# Reshaping a minibinder against Soj

The starting design is a helical minibinder that lays its third helix across Soj, a sporulation initiation inhibitor protein from Vibrionaceae.

Target sequence, possibly a single domain: MSTIICIVNQKGGVGKTSVCVNLGKTLSLQGKRCLFLDFDPQNNLGEALAPELASMEGFESGEHPSNVMYMFSGVVEAKPYAVNENIHVMGSSKKLASVTQDNMFDFADSLDAIKDSYDYIFIDCPPSVGALQHTALAVSNKGLIVSQAQGQSIKGVDKVMTTQAQIKKRLNPDLEIIGIVINLAERPAPKNQAEKEQDLRKHYPSLVFENKLYKTVRVSEAIETGQALVEFSPKHAEDFGFNAFVDEFQTRLEVKA

Starting binder: VDKDFEELVERMNSMDDDAMEEALDRLMDKLQPFRGLNRSDRKRYMSVFFQYLERVEDRRDRR

This is the structural model for those sequences.
Amino acid sequence: MSTIICIVNQKGGVGKTSVCVNLGKTLSLQGKRCLFLDFDPQNNLGEALAPELASMEGFESGEHPSNVMYMFSGVVEAKPYAVNENIHVMGSSKKLASVTQDNMFDFADSLDAIKDSYDYIFIDCPPSVGALQHTALAVSNKGLIVSQAQGQSIKGVDKVMTTQAQIKKRLNPDLEIIGIVINLAERPAPKNQAEKEQDLRKHYPSLVFENKLYKTVRVSEAIETGQALVEFSPKHAEDFGFNAFVDEFQTRLEVKA
Amino acid sequence: VDKDFEELVERMNSMDDDAMEEALDRLMDKLQPFRGLNRSDRKRYMSVFFQYLERVEDRRDRR
């Protein structure tokens, strides 16, 4: 039985793709079979995991079976691209921006056809409300919200929570938002960042993860070498909150509604 | 069921959010459950639901 997890935010630049890639690569080191679905037309996750996909014939047009657009295209046989035995990816291209809610059932059927090959399926959502975010929430078991401690963070989380509540009620009763992770934390925290974190924790007390992810360039460096942070720099994975975050993520993932 | 969808589609632009929530609840009760709906009924329900959801999302954005 696979666990389908959508990674969501309402604002670009929160490091969501890096969190998604690093989290899934870490789980793959535990022997978990992981599929990544890039739901952002910019293909940032696809570039991070399998940069060679974008140059393949038919990929840019969305006609390649390893482009996630293929899963929205009716009766299809998606063929996730194998980065290694435990990491497979469906990349994206600009054609994905044309998806509407009318395509949602085709995607769900395509996902059902392949999901049993994986322990975890990560859907990396675009930073805006729309058909792609709606589809991700409609098919997922769990949602993780990636945020920063900033002045508009509550508003952004509120938008995701409003949308997910409606989709949970009407389309996907199994959907559970497991929490909100604060990414790109500075230490020591600037006064404004500390105040905004406190505000977010007051507004969403049980949903905000206890463990924050601290900003480090080692995350991007690890991705560039094709590694999880724990492989690239075990000390930074420990010191910058990544190990504790992964432990908390797995604990929250196992809690039933 | 066909008449329920037709009436809702015709009236939804004049309904407030409370009325829409009640109407969607009644449709779901009659159709039970969403996963058991045939493709045509699912498509019609989603069309109405996503029009309503966009309205709810727009109100959230204006705050």

The structures and binding effects described here are a prediction model's plausible guesses, and none has been measured.

Below, residues numbered above 100 belong to the target, and the rest to the binder. Helix 3 rests Met46, Phe49, Phe50 and Leu53 on a largely nonpolar patch that includes Met104, Phe105, Ile167 and Leu171. From helix 2, Glu21 and Asp25 form salt bridges with Lys169 and Arg170. Each step alters the running best, which at first is this design.

## Tyr45→Phe and Arg60→Leu

What happens when helix 3 gives up a hydroxyl and a charge? The pair is computed to be favorable and becomes the running best. Tyr45 packs on Arg170, while Phe45 touches Leu171 as well. Leu60 gives up arginine's salt bridge to Asp158, stays against Lys159 and adds Thr162. The binder's Met28 also meets Arg170. Extra nonpolar packing may outweigh the lost bridge, though neither change can be credited alone.

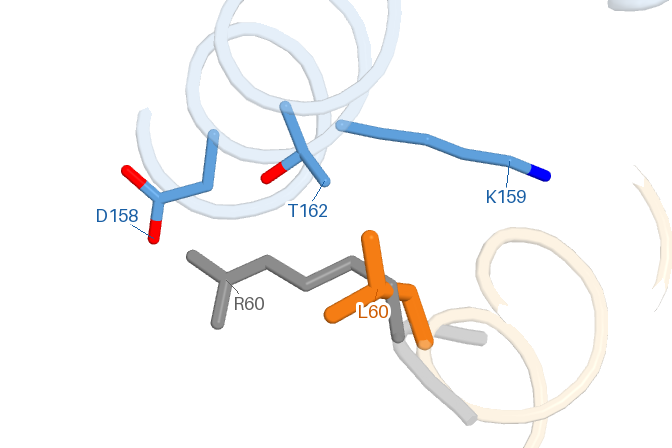
Arg60→Leu beside Asp158, Lys159 and Thr162, with the old side chain gray, the new one orange and target residues blue. Each close-up shows one of several predicted models, with close polar atoms joined by dashes; the text goes by what most predictions agree on, which may be fewer bonds.

## Glu57→Lys

How does a charge reversal late in helix 3 fare? This design is predicted to bind more weakly and is set aside. Glu57 hydrogen-bonds to the target's His134 and Thr163, whereas lysine keeps only the packing on Val129. The binder's Phe50, Leu53 and Glu54 lose contacts too. Lysine cannot accept hydrogen bonds, which may be what this pocket asks for.

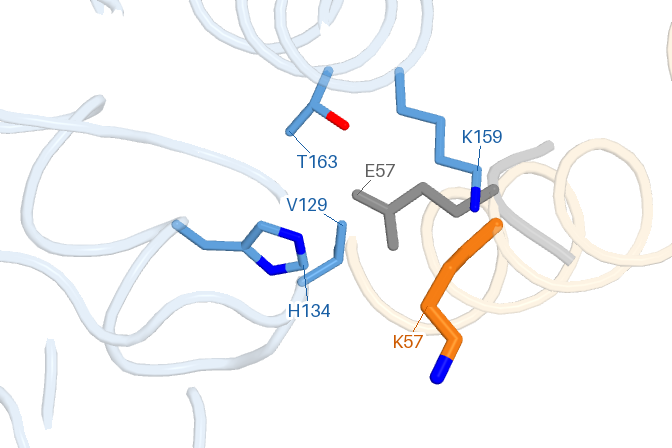
Glu57→Lys with the target's Val129, His134, Lys159 and Thr163.

## Leu24→Ala and Phe49→Arg

What about a smaller side chain on helix 2 and a charged one on helix 3? The combination is computed to be strongly unfavorable and is dropped. Leu24 normally lies against Arg170, and Phe49 against Gln166, Ile167, Arg170 and Leu171. The variant cannot be placed reliably, so its contacts are unknown. A positive charge in that greasy site is a plausible cause, but so is the lost leucine.

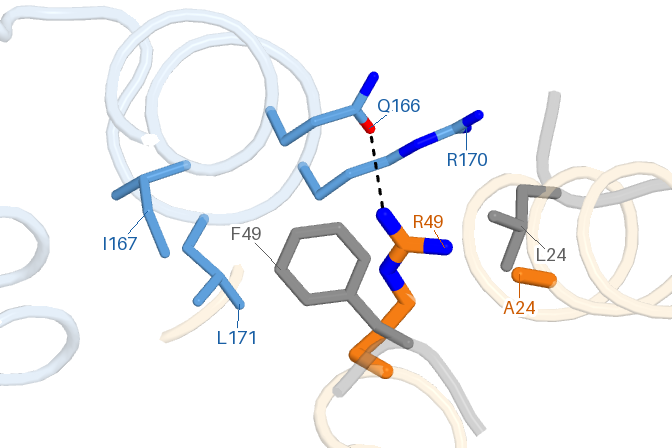
Leu24→Ala and Phe49→Arg near Gln166, Ile167, Arg170 and Leu171.

## Glu21→Ala and Met46→Ala

What follows from trimming two interface residues to alanine? Predicted binding is essentially unchanged, and the running best stays. On helix 2, Glu21 bonds to Gln166, Lys169 and Arg170, while alanine only grazes Arg170. On helix 3, Ala46 retains Phe105 but lets go of Met104. Either these contacts matter little or the two changes offset each other.

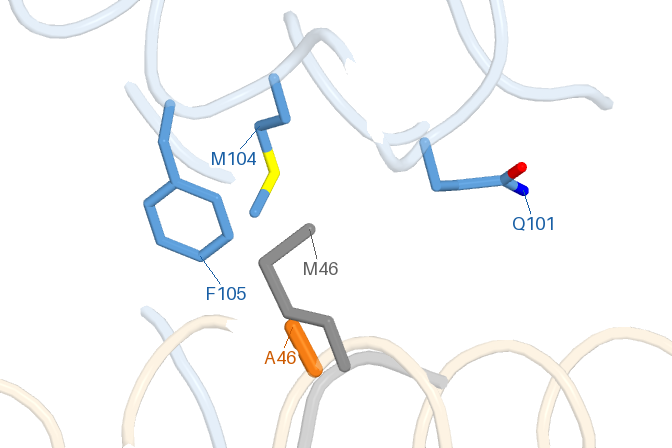
Met46→Ala with the target's Gln101, Met104 and Phe105.

## Leu53→Arg

How does arginine do midway along helix 3? The variant is predicted to bind far more weakly and is discarded. Leu53 nestles among His134, Thr163, Gln166 and Ile167, of which arginine touches only Gln166. Farther along, the binder's Leu60 and Arg63 lose their hold, suggesting that a long, charged side chain pries the helix end away.

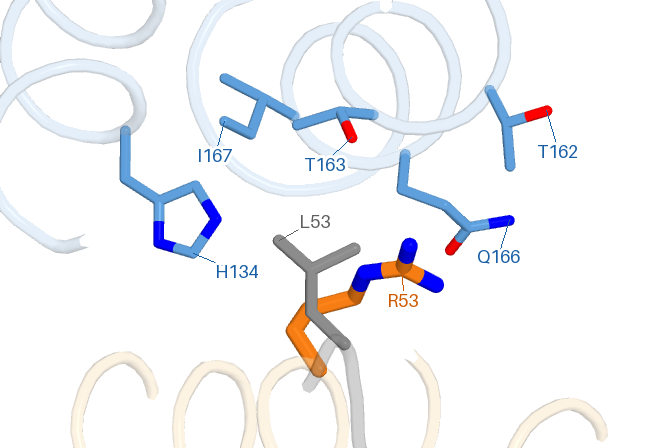
Leu53→Arg amid His134, Thr162, Thr163, Gln166 and Ile167.

## Met46→Leu and Leu53→Ser

Suppose helix 3 gains a leucine at one position and trades another for serine? The result is computed to be highly unfavorable and is not kept. Leu46 preserves methionine's partners and adds Leu171. Ser53 replaces leucine's packing with a hydrogen bond to Gln166, while the binder's Glu21 and Glu54 lose hydrogen bonds. Given the arginine result, lost nonpolar packing at 53 is the likelier culprit.

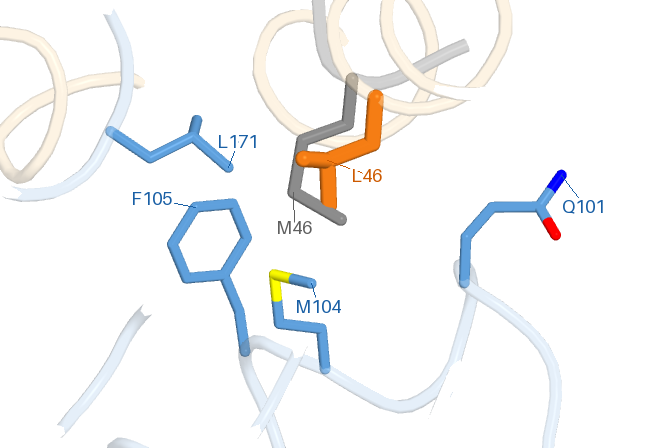
Met46→Leu beside Gln101, Met104, Phe105 and Leu171.

## Glu57→Tyr

What does an aromatic ring do in place of this glutamate? The computed effect is neutral, so Glu57 remains. Tyrosine keeps the hydrogen bonds to His134 and Thr163 and packs more widely, reaching Lys159. However, the binder's Leu53 loses those same two partners, and Phe50 shifts from Leu171 to Ile167. Together with the lysine result, this suggests that hydrogen bonding matters more here than negative charge.

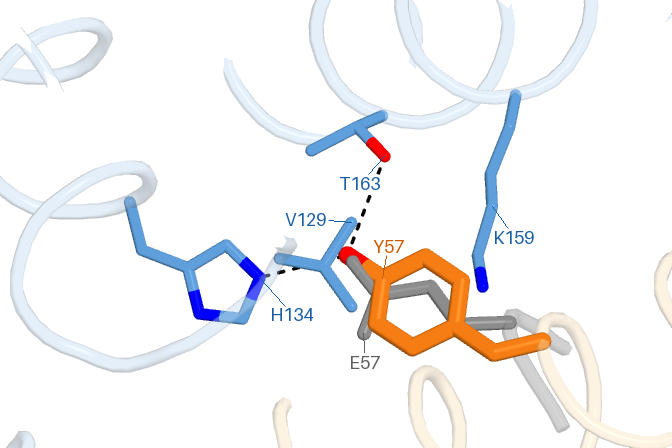
Glu57→Tyr among Val129, His134, Lys159 and Thr163.

## Arg42→Gln

What if an arginine early in helix 3 turns neutral? The design is predicted to bind more tightly, and Gln42 is carried forward. Both side chains pack on the target's Phe105, so the direct contact explains little. In the preceding loop, the binder's Arg35 gains a hydrogen bond to Asn172 and recovers its original salt bridge to Asp174. Removing a nearby positive charge may help that loop settle.

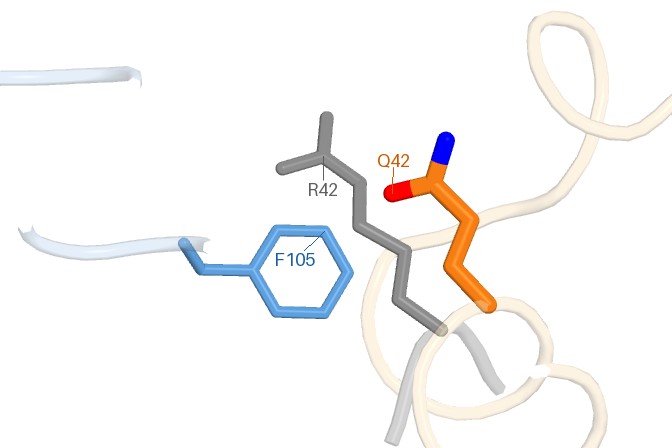
Arg42→Gln against the target's Phe105.

## Met28→Leu and Asp41→Arg

How about a branched residue on helix 2 and a charge reversal on helix 3? The pair is computed to be unfavorable and is left behind. Leu28 touches Arg170 as methionine does, and neither residue at 41 steadily meets the target. Yet Phe34 leaves Leu171, and Arg35 loses Asn172 and Asp174. Either change might be disturbing the binder's loop.

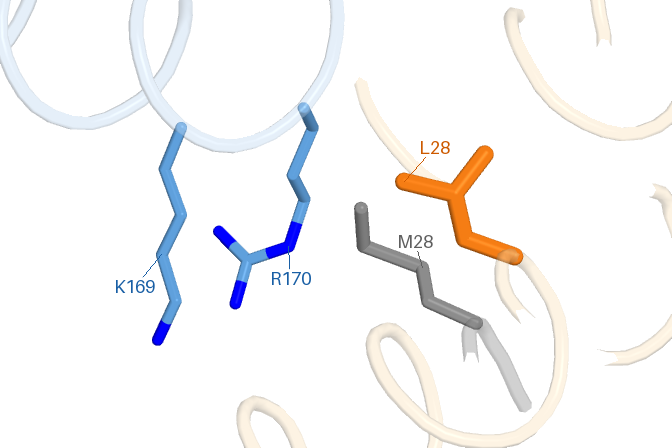
Met28→Leu near the target's Lys169 and Arg170.

## Leu37→Met and Met46→Ala

What happens when alanine at 46 comes with a loop substitution? Tighter binding is predicted, and both changes enter the running best. Position 37 has no lasting target contact before or after, and Ala46 again keeps Phe105 while releasing Met104. The contacts do not explain the gain, but position 46 evidently can do without a large side chain.

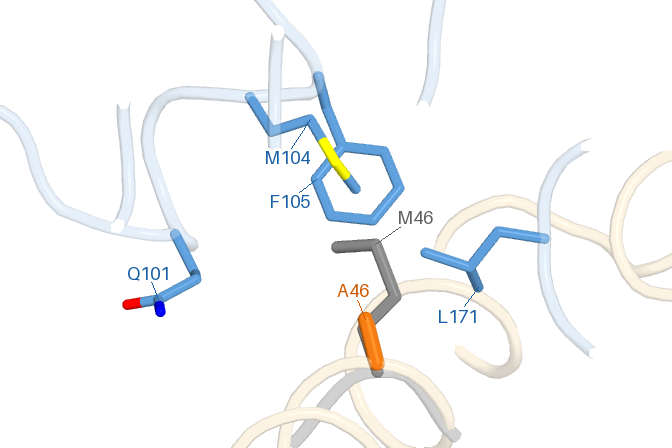
Met46→Ala with Gln101, Met104, Phe105 and Leu171.

## Met15→Leu and Arg44→Leu

What do leucines in the first loop and helix 3 bring? The design is predicted to bind much more weakly and is dropped. Neither position has a steady target partner in either form. Still, the binder's Arg35 swings from Asn172 and Asp174 to Asp112, Arg39 leaves Phe105, and Phe34 picks up Met104. The harm is presumably indirect, through the binder's own shape.

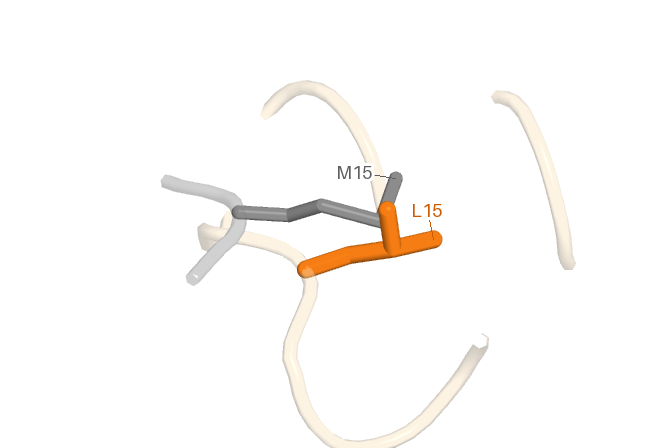
Close-up of Met15→Leu, with no target residue near enough to draw.

## Ser14→Gly and Lys43→Glu

What of a glycine in helix 1 and an acid in helix 3? The pair is computed to make no real difference, and the running best stands. Position 14 stays clear of the target. Glu43 packs on Phe105 as lysine does, probably through the carbon stem both possess.

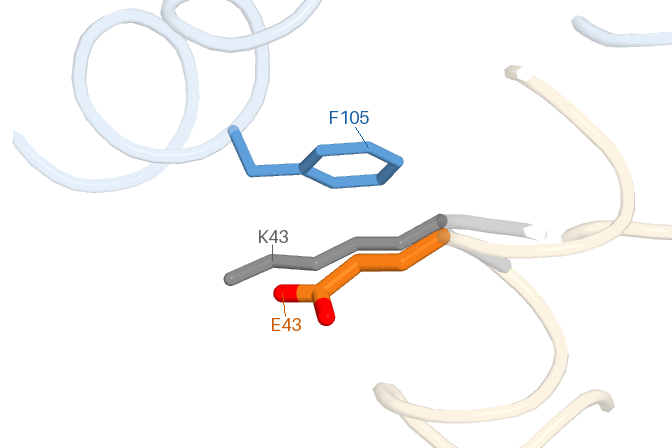
Lys43→Glu beside the target's Phe105.

## Met20→Gln and Glu21→Ala

How do these neighboring changes on helix 2 fare? They are computed to be unfavorable and are not adopted. Position 20 makes no steady target contact either way. Ala21 again forfeits glutamate's bonds, while the binder's Tyr52 takes up Gln166. Since Ala21 was tolerated alongside Ala46, the cost could come from Gln20, or that earlier pairing could have masked it.

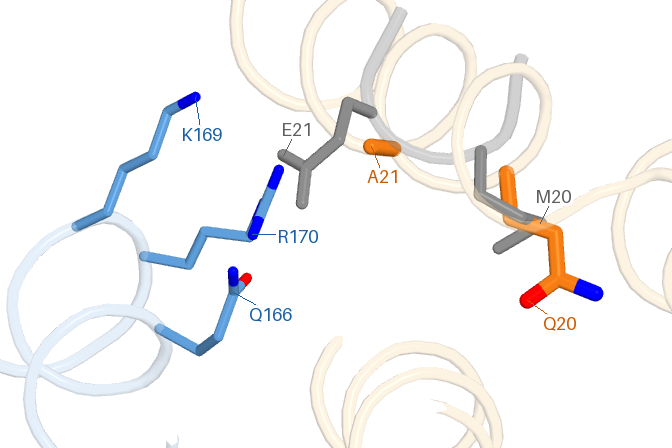
Met20→Gln and Glu21→Ala near Gln166, Lys169 and Arg170.

## Glu21→Met and Phe34→Met

What if methionine replaces both the helix 2 acid and the loop's aromatic ring? Much weaker binding is predicted, so neither is kept. Met21 merely packs on Arg170, without glutamate's polar bonds. Met34 still touches Phe105 and Leu171, but Arg35 loses its partners and Met28 leaves Arg170, although Arg39 gains a bridge to Asp106. Both helix 2 and the loop may be loosening.

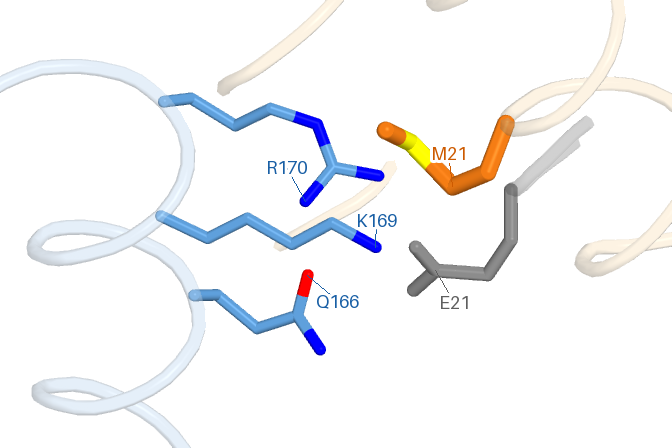
Glu21→Met with Gln166, Lys169 and Arg170.

## Glu21→Arg and Phe34→Val

And with arginine and valine at those positions? This is computed to be very unfavorable and is set aside. Arg21 brings positive charge toward Lys169 and Arg170 and hardly makes contact. Val34 retains Phe105 and Leu171, yet Arg35 moves to Asp109 and Asp112, and Lys43 leaves Phe105. Arg35 strays in both variants lacking Phe34, hinting that the ring positions the loop, though Glu21 is missing each time too.

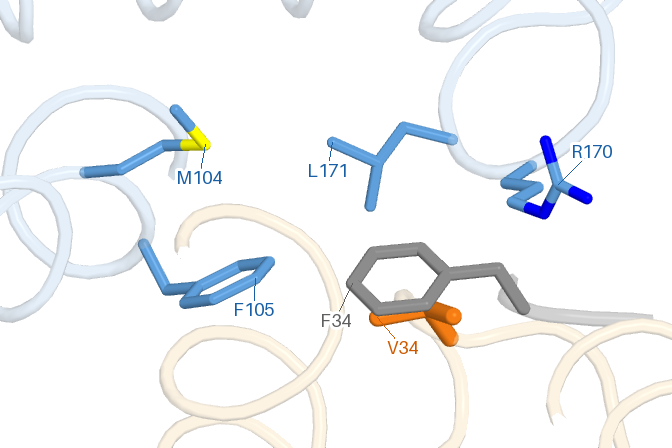
Phe34→Val beside Met104, Phe105, Arg170 and Leu171.

## Lys43→Glu

What does this charge reversal do alone? Predicted binding holds steady, and Lys43 stays. Either side chain rests on the target's Phe105, so the sign of the charge seems unimportant here. By inference, the earlier Ser14→Gly had little effect either.

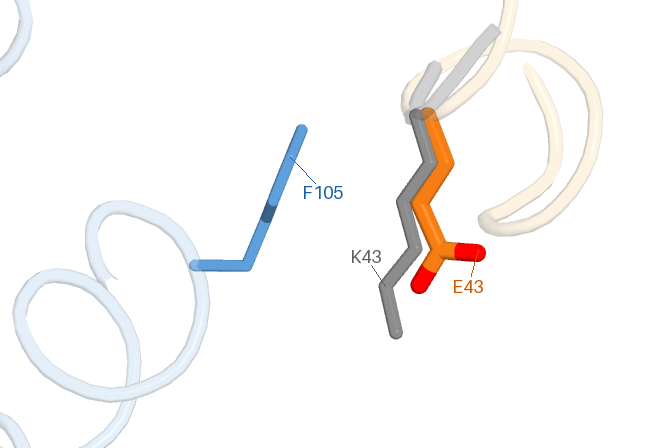
Lys43→Glu against the target's Phe105.

## Met20→Phe and Arg44→Leu

How do greasier residues on helices 2 and 3 perform? The variant is predicted to bind more weakly and is not retained. Neither position steadily touches the target before or after, but Glu21 loses its backbone hydrogen bond to Arg170 and Phe45 slips off Leu171. Each sits next to a changed residue, suggesting local shifts. Both positions have now appeared in two unfavorable pairs, though never alone.

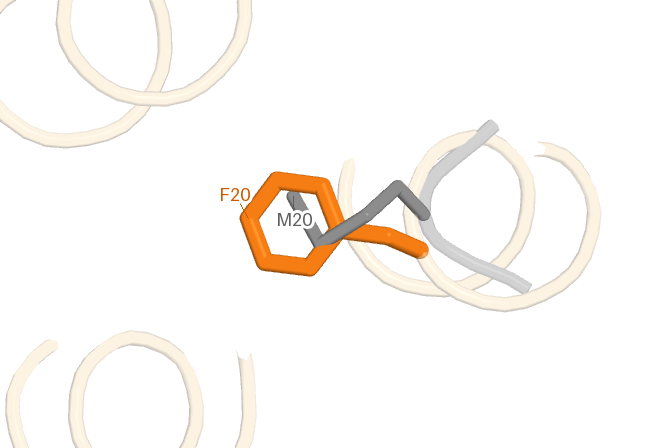
Close-up of Met20→Phe, with no target residue within drawing range.

## Phe49→Lys

What does lysine do in place of this helix 3 ring? The change is computed to be strongly unfavorable, and Phe49 stays. Lysine hydrogen-bonds to Gln166 and still touches Leu171, but loses the packing on Ile167 and Arg170 and puts its charge near Arg170's. Polar bonds apparently cannot repay lost packing and repulsion, which also fits the earlier arginine variant.

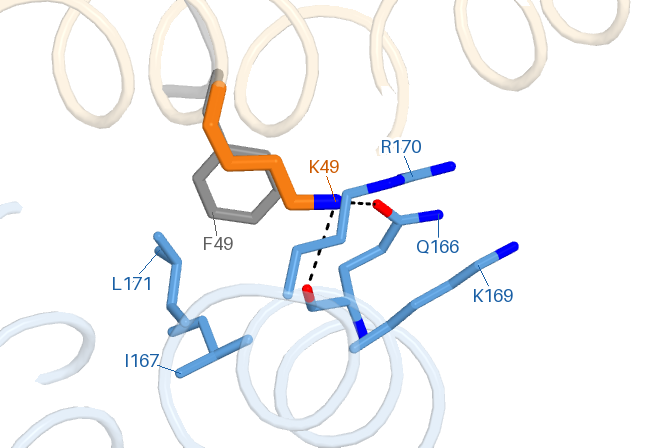
Phe49→Lys among Gln166, Ile167, Lys169, Arg170 and Leu171.

## What this target wants from a binder

The overall best design carries Leu37→Met, Arg42→Gln, Tyr45→Phe, Met46→Ala and Arg60→Leu. It is predicted to bind far more tightly than the start, with a confidently modelled interface.

Final binder: VDKDFEELVERMNSMDDDAMEEALDRLMDKLQPFRGMNRSDQKRFASVFFQYLERVEDRLDRR

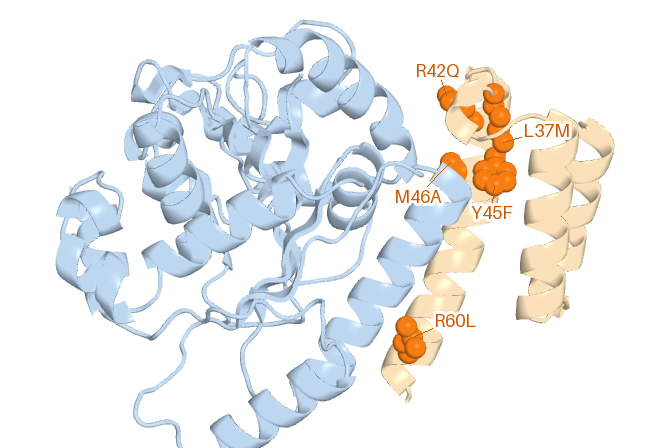
The final complex, with the target pale blue, the binder pale orange and side chains that differ from the start as orange spheres.

The predictions favor a nonpolar center on helix 3, with Phe49 against Ile167, Arg170 and Leu171, and Leu53 between His134 and Ile167. Phe50 packs alongside, though it is never varied. Position 57 appears to need a hydrogen-bond acceptor for His134 and Thr163, such as glutamate or tyrosine. Phe45 and Leu60 are favored as a pair. Near Phe105, glutamine is preferred to arginine at 42, alanine suffices at 46, and 43 accepts either charge.

With less certainty, the predictions favor keeping Glu21 facing Lys169 and Arg170, and Phe34 beside an Arg35 that reaches Asn172 and Asp174. They disfavor positive charge at 49, 53 and 57, and probably a small polar residue at 53. They also call for care with the binder's Met15, Met20 and Arg44, where changes accompany weaker predicted binding even without steady contact with the target.